# An antibody Fv against a Streptomyces peptidase C39-like protein

A glutamate projected from a helix of the target, a peptidase C39-like domain-containing protein from Streptomyces, and met the CDR-H3 loop of the starting antibody. Around it lay other acidic side chains, mixed with leucine, valine and histidine.

Target sequence, possibly one domain of the protein: MIRGMVYAPFAEYARAEHGVDAEVHRDLTVGEIVELLDGGRQVIASVHYEIRRPHRPAPGRGGHLVLLTRRTAEGLLHFHNPSGIDADTRTAELPTDRFEPFFAGRGVSLP

Starting Fv: VH: QVQLVQSGAEVKKPGASVKVSCKASGYTFLHHSMHWVRQAPGQGLEWIGKINARDGRTHFNQKFEDRATLTVDRSTSTVYMELSSLRSEDTAVYYCAKPRVFYLAYWGQGTTVTVSS VL: DIQMTQSPSSLSASVGDRVTITCRTSGNIRRKLAWYQQKPGKAPKLLIYNANSLADAVPSRFSGSGSGTDYTLTISSLQPEDFATYYCQHYDDDPYTFGGGTKVEIK

Modelled complex:
């Protein structure tokens, strides 16, 4: 069962072993993602795998991790999806309304 | 421009319930949480809890967990706080507040609730 | 739960004075601390977030400092409009808690 990663041990490890100020977010909204990105943090977010096809209805929320890195000048969420089939799908830019239906509402923010 | 407009003052008897509304505008309601804070006359601020507007998940100060209920009406962008089994100690101004991520950046005007026999 | 001990509970100062308000916490809050100003009959107004970051439109005479369990709000040159009650608040984990407040009275 792939129901969310155990974020607390990961955050503890990142802080202890690498000096990275990781923060676990067990109840995170897309508006909070925007505020974290605009504040210079990155976010590992739990999303549904089918976010790679973002214009189709989301089958669910979670089970897969992506790295949100910034908000574009147009206000889009820029993220890396390691499960992308090619270079075009290994990075993506989505409006918050397109991202939200796939998003589990949890993740880890990083400096 | 973020605005939080709360319902009007309430006078209640001990043992009753009160339901305070907070209508939000100026931002995407479903993308944020809403917090509730109260302040008894001449006293400090006390955090009651928060609700995620998307899915209705709540987190409460344990002091209020048995008596407080937070709900949302997504069609009207409104959060409700209900406090039951009122006591005179519940006399306070009740605020809704919208955070920026975690800190409470925007506040409603407050709703005075008076509990008296 | 993290307890917030704010001191002093009140103070009187003259316009132009440097005012310092402290907030001690019962555990490390990792600089997840905000300061609020509240005037009578009004909602609190955010001044400082993340211990030392100035909120929008807040005058530069306000500053915050501290880490771990010890935090400070400083008003470098008190103005008549700074007559208010000031609260610290942590948001490191649930529940959020507030300090007891510091009432600043201008002589």
């Amino acid at each position: 069962m792939i129901r969310g990663m155990v974020y607390a041990p990961f955050a503890e490890y990142a802080r202890a072993e690498h000096g990275v100020d990781a923060e676990v977010h067990r109840d995170l909204t897309v508006g909070e993602i925007v505020e974290l990105l605009d504040g210079g943090r990155q976010v590992i977010a739990s999303v549904h795998y089918e976010i790679r096809r973002p214009h189709r209805p989301a089958p669910g929320r979670g089970g897969h991790l992506v790295l949100l890195t910034r908000r574009t000048a147009e206000g889009l969420l820029h993220f890396h999806n390691p499960s992308g089939i090619d270079a075009d799908t290994r990075t993506a830019e989505l409006p918050t309304d397109r991202f939200e239906p796939f998003f589990a509402g949890r993740g880890v923010s990083l400096p | 421009q973020v605005q939080l407009v709360q319902s009007g003052a309430e006078v209640k008897k001990p043992g009753a319930s009160v339901k305070v509304s907070c209508k939000a505008s100026g931002y995407t309601f479903l993308h944020h949480s809403m917090h509730w804070v109260r302040q008894a006359p001449g006293q400090g601020l006390e955090w009651i809890g928060k609700i995620n507007a998307r899915d209705g998940r709540t987190h409460f100060n344990q002091k209020f967990e048995d008596r407080a209920t937070l709900t949302v009406d997504r069609s009207t962008s409104t959060v409700y706080m209900e406090l039951s089994s009122l006591r005179s100690e519940d006399t306070a101004v009740y605020y809704c507040a919208k955070p920026r991520v975690f800190y409470l950046a925007y506040w409603g005007q407050g709703t005075t609730v008076t509990v008296s026999s | 739960d993290i307890q917030m001990t704010q001191s002093p509970s009140s103070l009187s100062a003259s316009v132009g004075d440097r005012v310092t308000i402290t907030c001690r916490t019962s555990g490390n809050i990792r600089r997840k601390l905000a300061w609020y100003q509240q005037k009578p009959g009004k909602a609190p107004k955010l001044l400082i977030y993340n211990a030392n970051s100035l909120a929008d439109a807040v005058p530069s005479r306000f500053s915050g400092s501290g880490s771990g369990t010890d935090y400070t709000l400083t008003i470098s040159s008190l103005q008549p409009e700074d007559f208010a009650t000031y609260y610290c608040q942590h948001y490191d984990d649930d529940p959020y808690t507030f300090g007891g407040g510091t009432k600043v009275e201008i002589k």

All structures and mutational effects described here came from computation, with nothing measured by experiment. Numbering is sequential along each chain and follows no antibody scheme. Binder residues are marked heavy-chain or light-chain, and unmarked residues belong to the target.

## Heavy-chain H31T

The calculation disfavored heavy-chain H31T, so the starting design remained the baseline, the best design so far. The CDR-H1 histidine had made backbone hydrogen bonds with T29 and G31, rested against V30 and hydrogen-bonded to D97. The threonine variant could not be placed reliably, leaving the cause unclear.

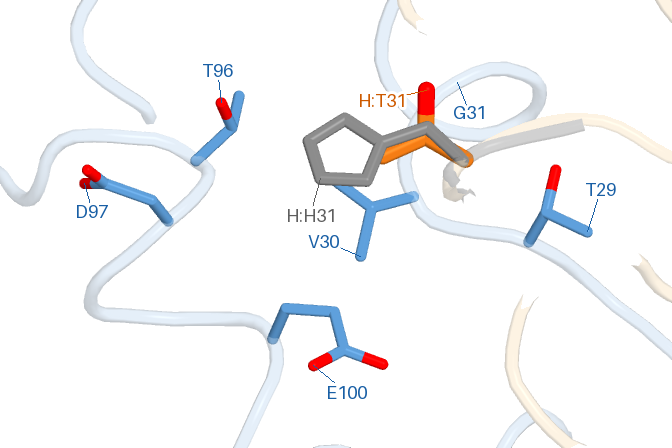
Heavy-chain H31T, with the old side chain gray, the new one orange and target T29, V30, G31 and D97 blue. Only one of the repeated predictions is pictured each time, with dashes for its possible hydrogen bonds; the discussion ignores those that don't recur across predictions.

## Heavy-chain H32V and F102Y

Predicted affinity fell with heavy-chain H32V and F102Y. The histidine had touched G31, and the CDR-H3 phenylalanine had lain against H25. Without a dependable model of the new complex, neither mutation could be singled out.

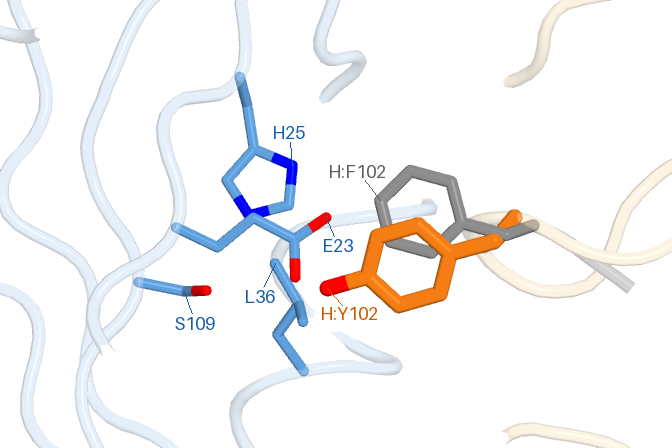
Heavy-chain F102Y with target E23, H25, L36 and S109.

## Heavy-chain S33R

Heavy-chain S33R brought a large predicted gain and became the baseline. The CDR-H1 serine had only grazed T29 and E32. Arginine formed salt bridges to D27 in a loop and E32 in the adjoining helix, and hydrogen-bonded to the D27 backbone.

Heavy-chain H32 also gained contact with E35, while heavy-chain N52 and R57 lost hydrogen bonds to D27 and R26, respectively. A long, positive side chain spanning both carboxylates probably outweighed those losses.

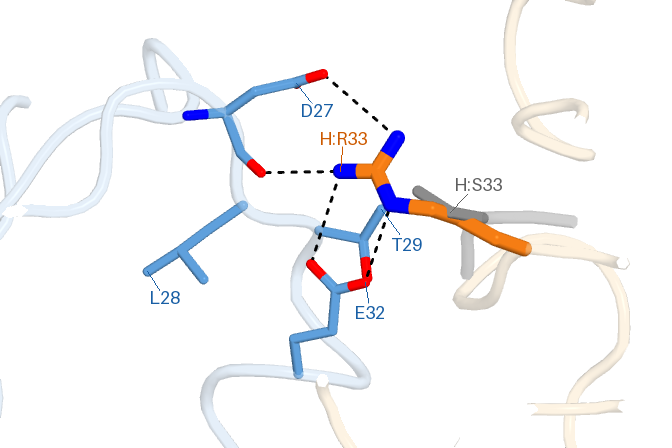
Heavy-chain S33R with target D27, L28, T29 and E32.

## Heavy-chain H31D

The modelled interface improved with heavy-chain H31D, which was carried forward. Aspartate kept the backbone hydrogen bonds and V30 contact but gave up the bond to D97. Elsewhere, heavy-chain R54 no longer sat close to the similarly charged R61. Less repulsion may have helped, but the aspartate's own contacts did not explain the gain.

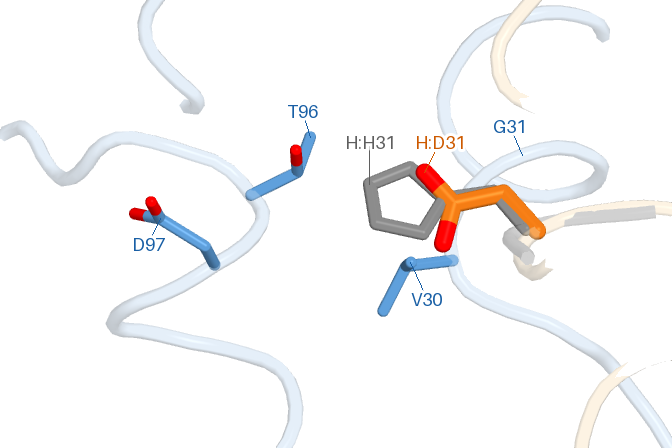
Heavy-chain H31D with target V30, G31, T96 and D97.

## Heavy-chain D31H and V101L

Combining heavy-chain D31H and V101L gave a predicted loss. Histidine recovered its bond to D97 and touched T96, while leucine added E32 to the valine's contacts with E35 and L36. However, heavy-chain K98 and R100 both lost hold of E35, and heavy-chain R54 approached R61 again. Reversing a favored mutation probably contributed, but leucine's share was unknown.

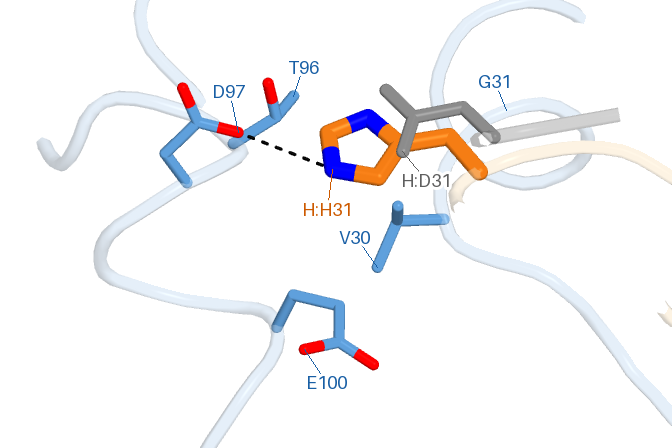
Heavy-chain D31H with target V30, G31, T96 and D97.

## Heavy-chain R33E

Predicted affinity fell sharply with heavy-chain R33E. The arginine's salt bridges and backbone hydrogen bond disappeared, and a negative charge now sat beside D27 and E32. Exchanging attraction for repulsion was the likely cause.

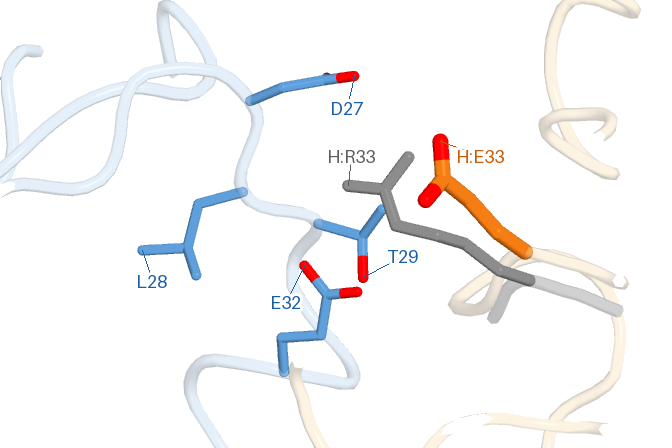
Heavy-chain R33E with target D27, L28, T29 and E32.

## Heavy-chain R33N and R57K

The variant with heavy-chain R33N and R57K was far less likely to bind, by the model. Asparagine, shorter than arginine and uncharged, offered only a hydrogen bond to E32. Neither residue at heavy-chain position 57 made a persistent contact in this comparison. That pointed toward the lost salt bridges, although the mutations were not tested separately.

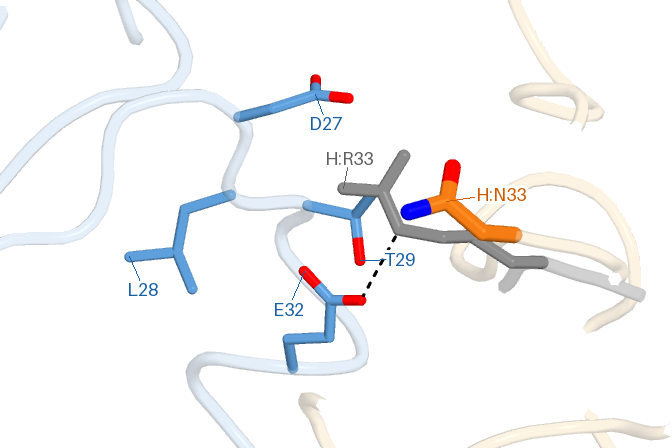
Heavy-chain R33N with target D27, L28, T29 and E32.

## Heavy-chain K98R and light-chain R30F

With heavy-chain K98R and light-chain R30F, the modelled interface deteriorated. The new heavy-chain arginine preserved the salt bridge to E35. In CDR-L1, phenylalanine made no lasting contact, whereas arginine had paired with E23 while lying near the positive R15. Losing that pairing may have mattered, but a cost from the heavy-chain mutation could not be excluded.

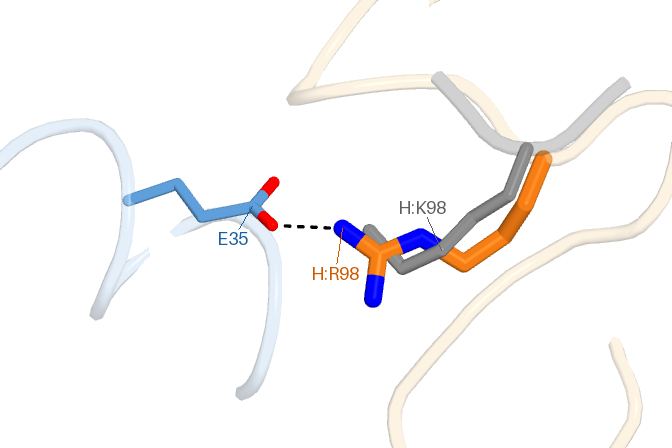
Heavy-chain K98R with target E35.

## Heavy-chain R33Y

Heavy-chain R33Y was disfavored by the calculation. Tyrosine kept the hydrogen bond to the D27 backbone and leaned on T29, but formed no salt bridges. Heavy-chain H59 gained a hydrogen bond to D27, and light-chain R30 lost its pairing with E23. The loss was milder than with glutamate, suggesting that reach and hydrogen bonding replaced part of what arginine supplied.

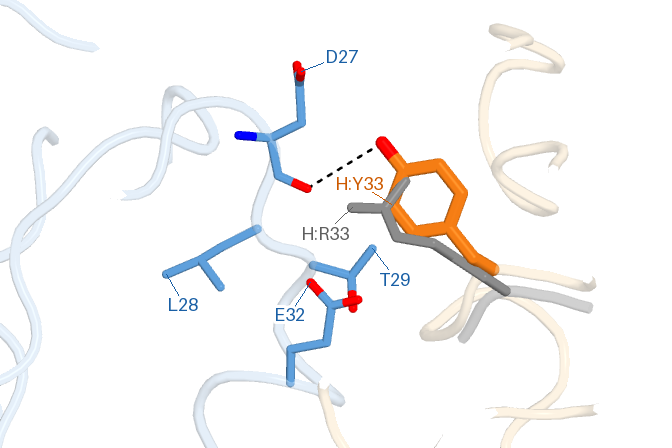
Heavy-chain R33Y with target D27, L28, T29 and E32.

## Heavy-chain V101M and light-chain K32H

A predicted loss followed heavy-chain V101M and light-chain K32H. Methionine kept the valine's contacts with E35 and L36, while histidine reduced the lysine's salt bridge with E23 to a hydrogen bond. Heavy-chain F102 gained contact with L28 and E32, but heavy-chain H32 left E35. Weaker charge pairing at E23 was a plausible cause, though it was not isolated.

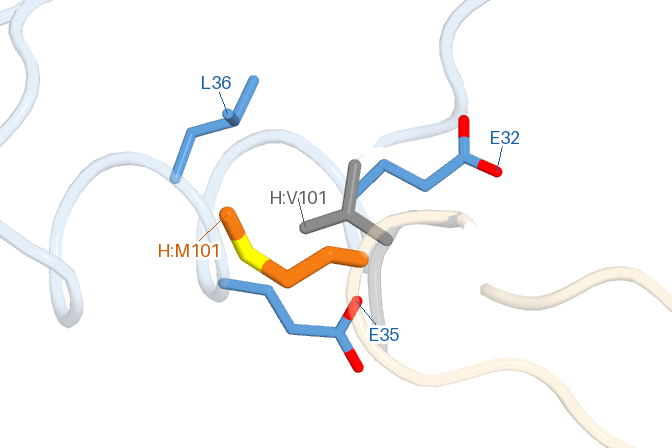
Heavy-chain V101M with target E32, E35 and L36.

## Heavy-chain F102T

Predicted affinity was essentially unchanged by heavy-chain F102T, and the baseline kept phenylalanine. Threonine lost the contact with H25, and heavy-chain V101 shifted its packing from E35 to E32. The ring apparently contributed little in this setting.

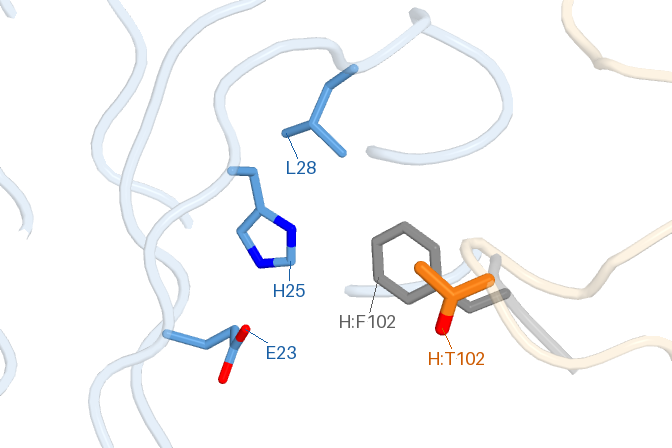
Heavy-chain F102T with target E23, H25 and L28.

## Heavy-chain V101P and light-chain R30K

Heavy-chain V101P with light-chain R30K raised predicted affinity, and both entered the baseline. Proline, which lacks a backbone NH, gave up the hydrogen bond to E35 but nestled against E32, E35 and L36. Neighbouring heavy-chain F102 gained contact with L28 and E32.

The light-chain lysine made no stable contact, removing both the attraction to E23 and the repulsion from R15. Proline may have held CDR-H3 in a shape that suited the helix, but the gain belonged to the pair.

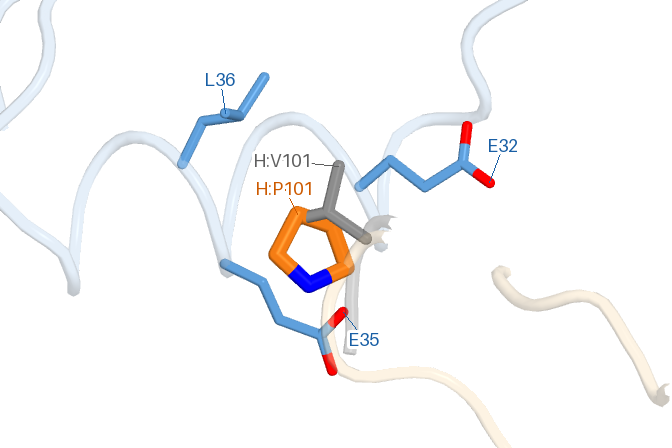
Heavy-chain V101P with target E32, E35 and L36.

## Heavy-chain P101R

Heavy-chain P101R made the design less likely to bind, by the model. Arginine restored the backbone hydrogen bond to E35 but lost contact with E32 and L36, and formed no salt bridge. Despite the surrounding acids, compact packing seemed more useful here than positive charge.

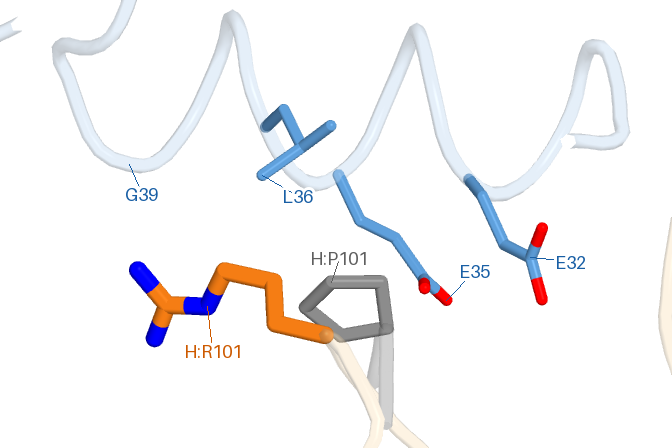
Heavy-chain P101R with target E32, E35, L36 and G39.

## Heavy-chain D31I and R100K

The calculation rated heavy-chain D31I with R100K about level with the baseline, and neither was kept. Isoleucine preserved the backbone hydrogen bonds and added packing against G31 and T96, while lysine touched E35 as arginine had. Heavy-chain R57 lost its salt bridge to D27, and heavy-chain R54 again neared R61. These changes may have cancelled out.

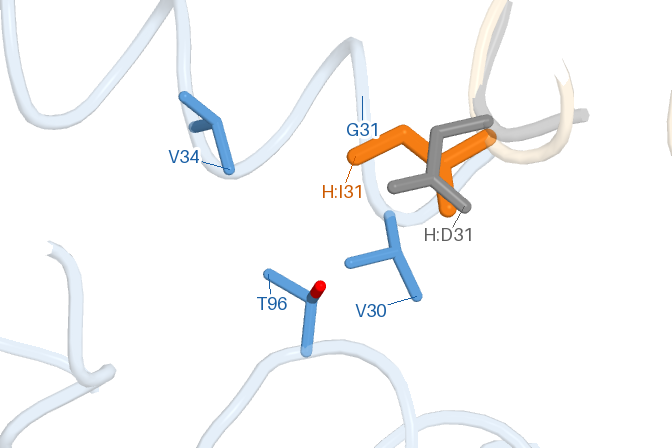
Heavy-chain D31I with target V30, G31, V34 and T96.

## Heavy-chain R33Y and R54P

Heavy-chain R33Y and R54P together produced a large predicted loss. They removed the arginine bridging D27 and E32 and the CDR-H2 arginine paired with E100. No trustworthy binding geometry emerged. Because tyrosine alone had cost less on an earlier baseline, proline probably added to the damage.

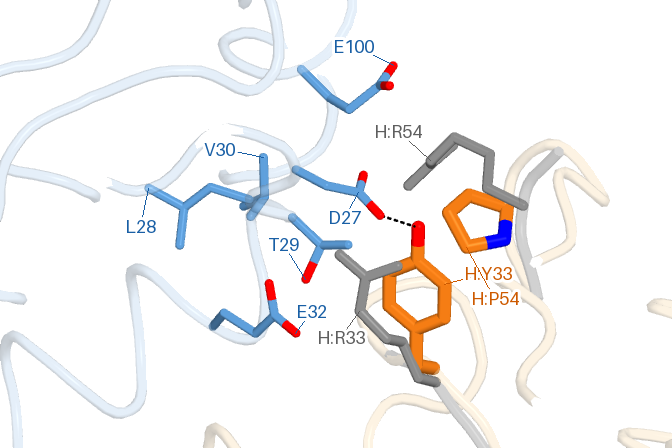
Heavy-chain R33Y and R54P with target D27, T29, E32 and E100.

## The final design

The best design carried heavy-chain H31D, S33R and V101P with light-chain R30K. The calculation favored it strongly over the start, and its interface was modelled with confidence.

Final Fv: VH: QVQLVQSGAEVKKPGASVKVSCKASGYTFLDHRMHWVRQAPGQGLEWIGKINARDGRTHFNQKFEDRATLTVDRSTSTVYMELSSLRSEDTAVYYCAKPRPFYLAYWGQGTTVTVSS VL: DIQMTQSPSSLSASVGDRVTITCRTSGNIKRKLAWYQQKPGKAPKLLIYNANSLADAVPSRFSGSGSGTDYTLTISSLQPEDFATYYCQHYDDDPYTFGGGTKVEIK

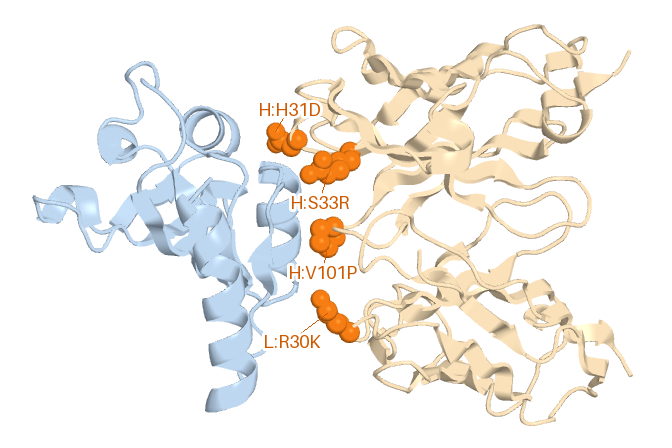
The final complex, with the target pale blue, the binder pale orange and side chains that differ from the start as orange spheres.

## What this target asked of a binder

Above all, the predictions favored arginine at heavy-chain position 33, where it reached both D27 and E32. Other positive residues met the site's acids: heavy-chain R54 at E100, heavy-chain R57 at D27, heavy-chain K98 at E35 and light-chain K32 at E23. Their individual contributions were not isolated.

At heavy-chain position 101, the favored design placed a compact, nonpolar proline against the helix. Heavy-chain position 31 engaged the target largely through backbone hydrogen bonds, with aspartate preferred to histidine and isoleucine tolerated in a paired variant. Heavy-chain position 102 accepted phenylalanine or threonine, at least next to valine.

The predictions argued against acidic or neutral replacements at heavy-chain position 33, threonine at heavy-chain position 31 and arginine at heavy-chain position 101. Even on this acidic surface, added positive charge was favored only where it formed salt bridges.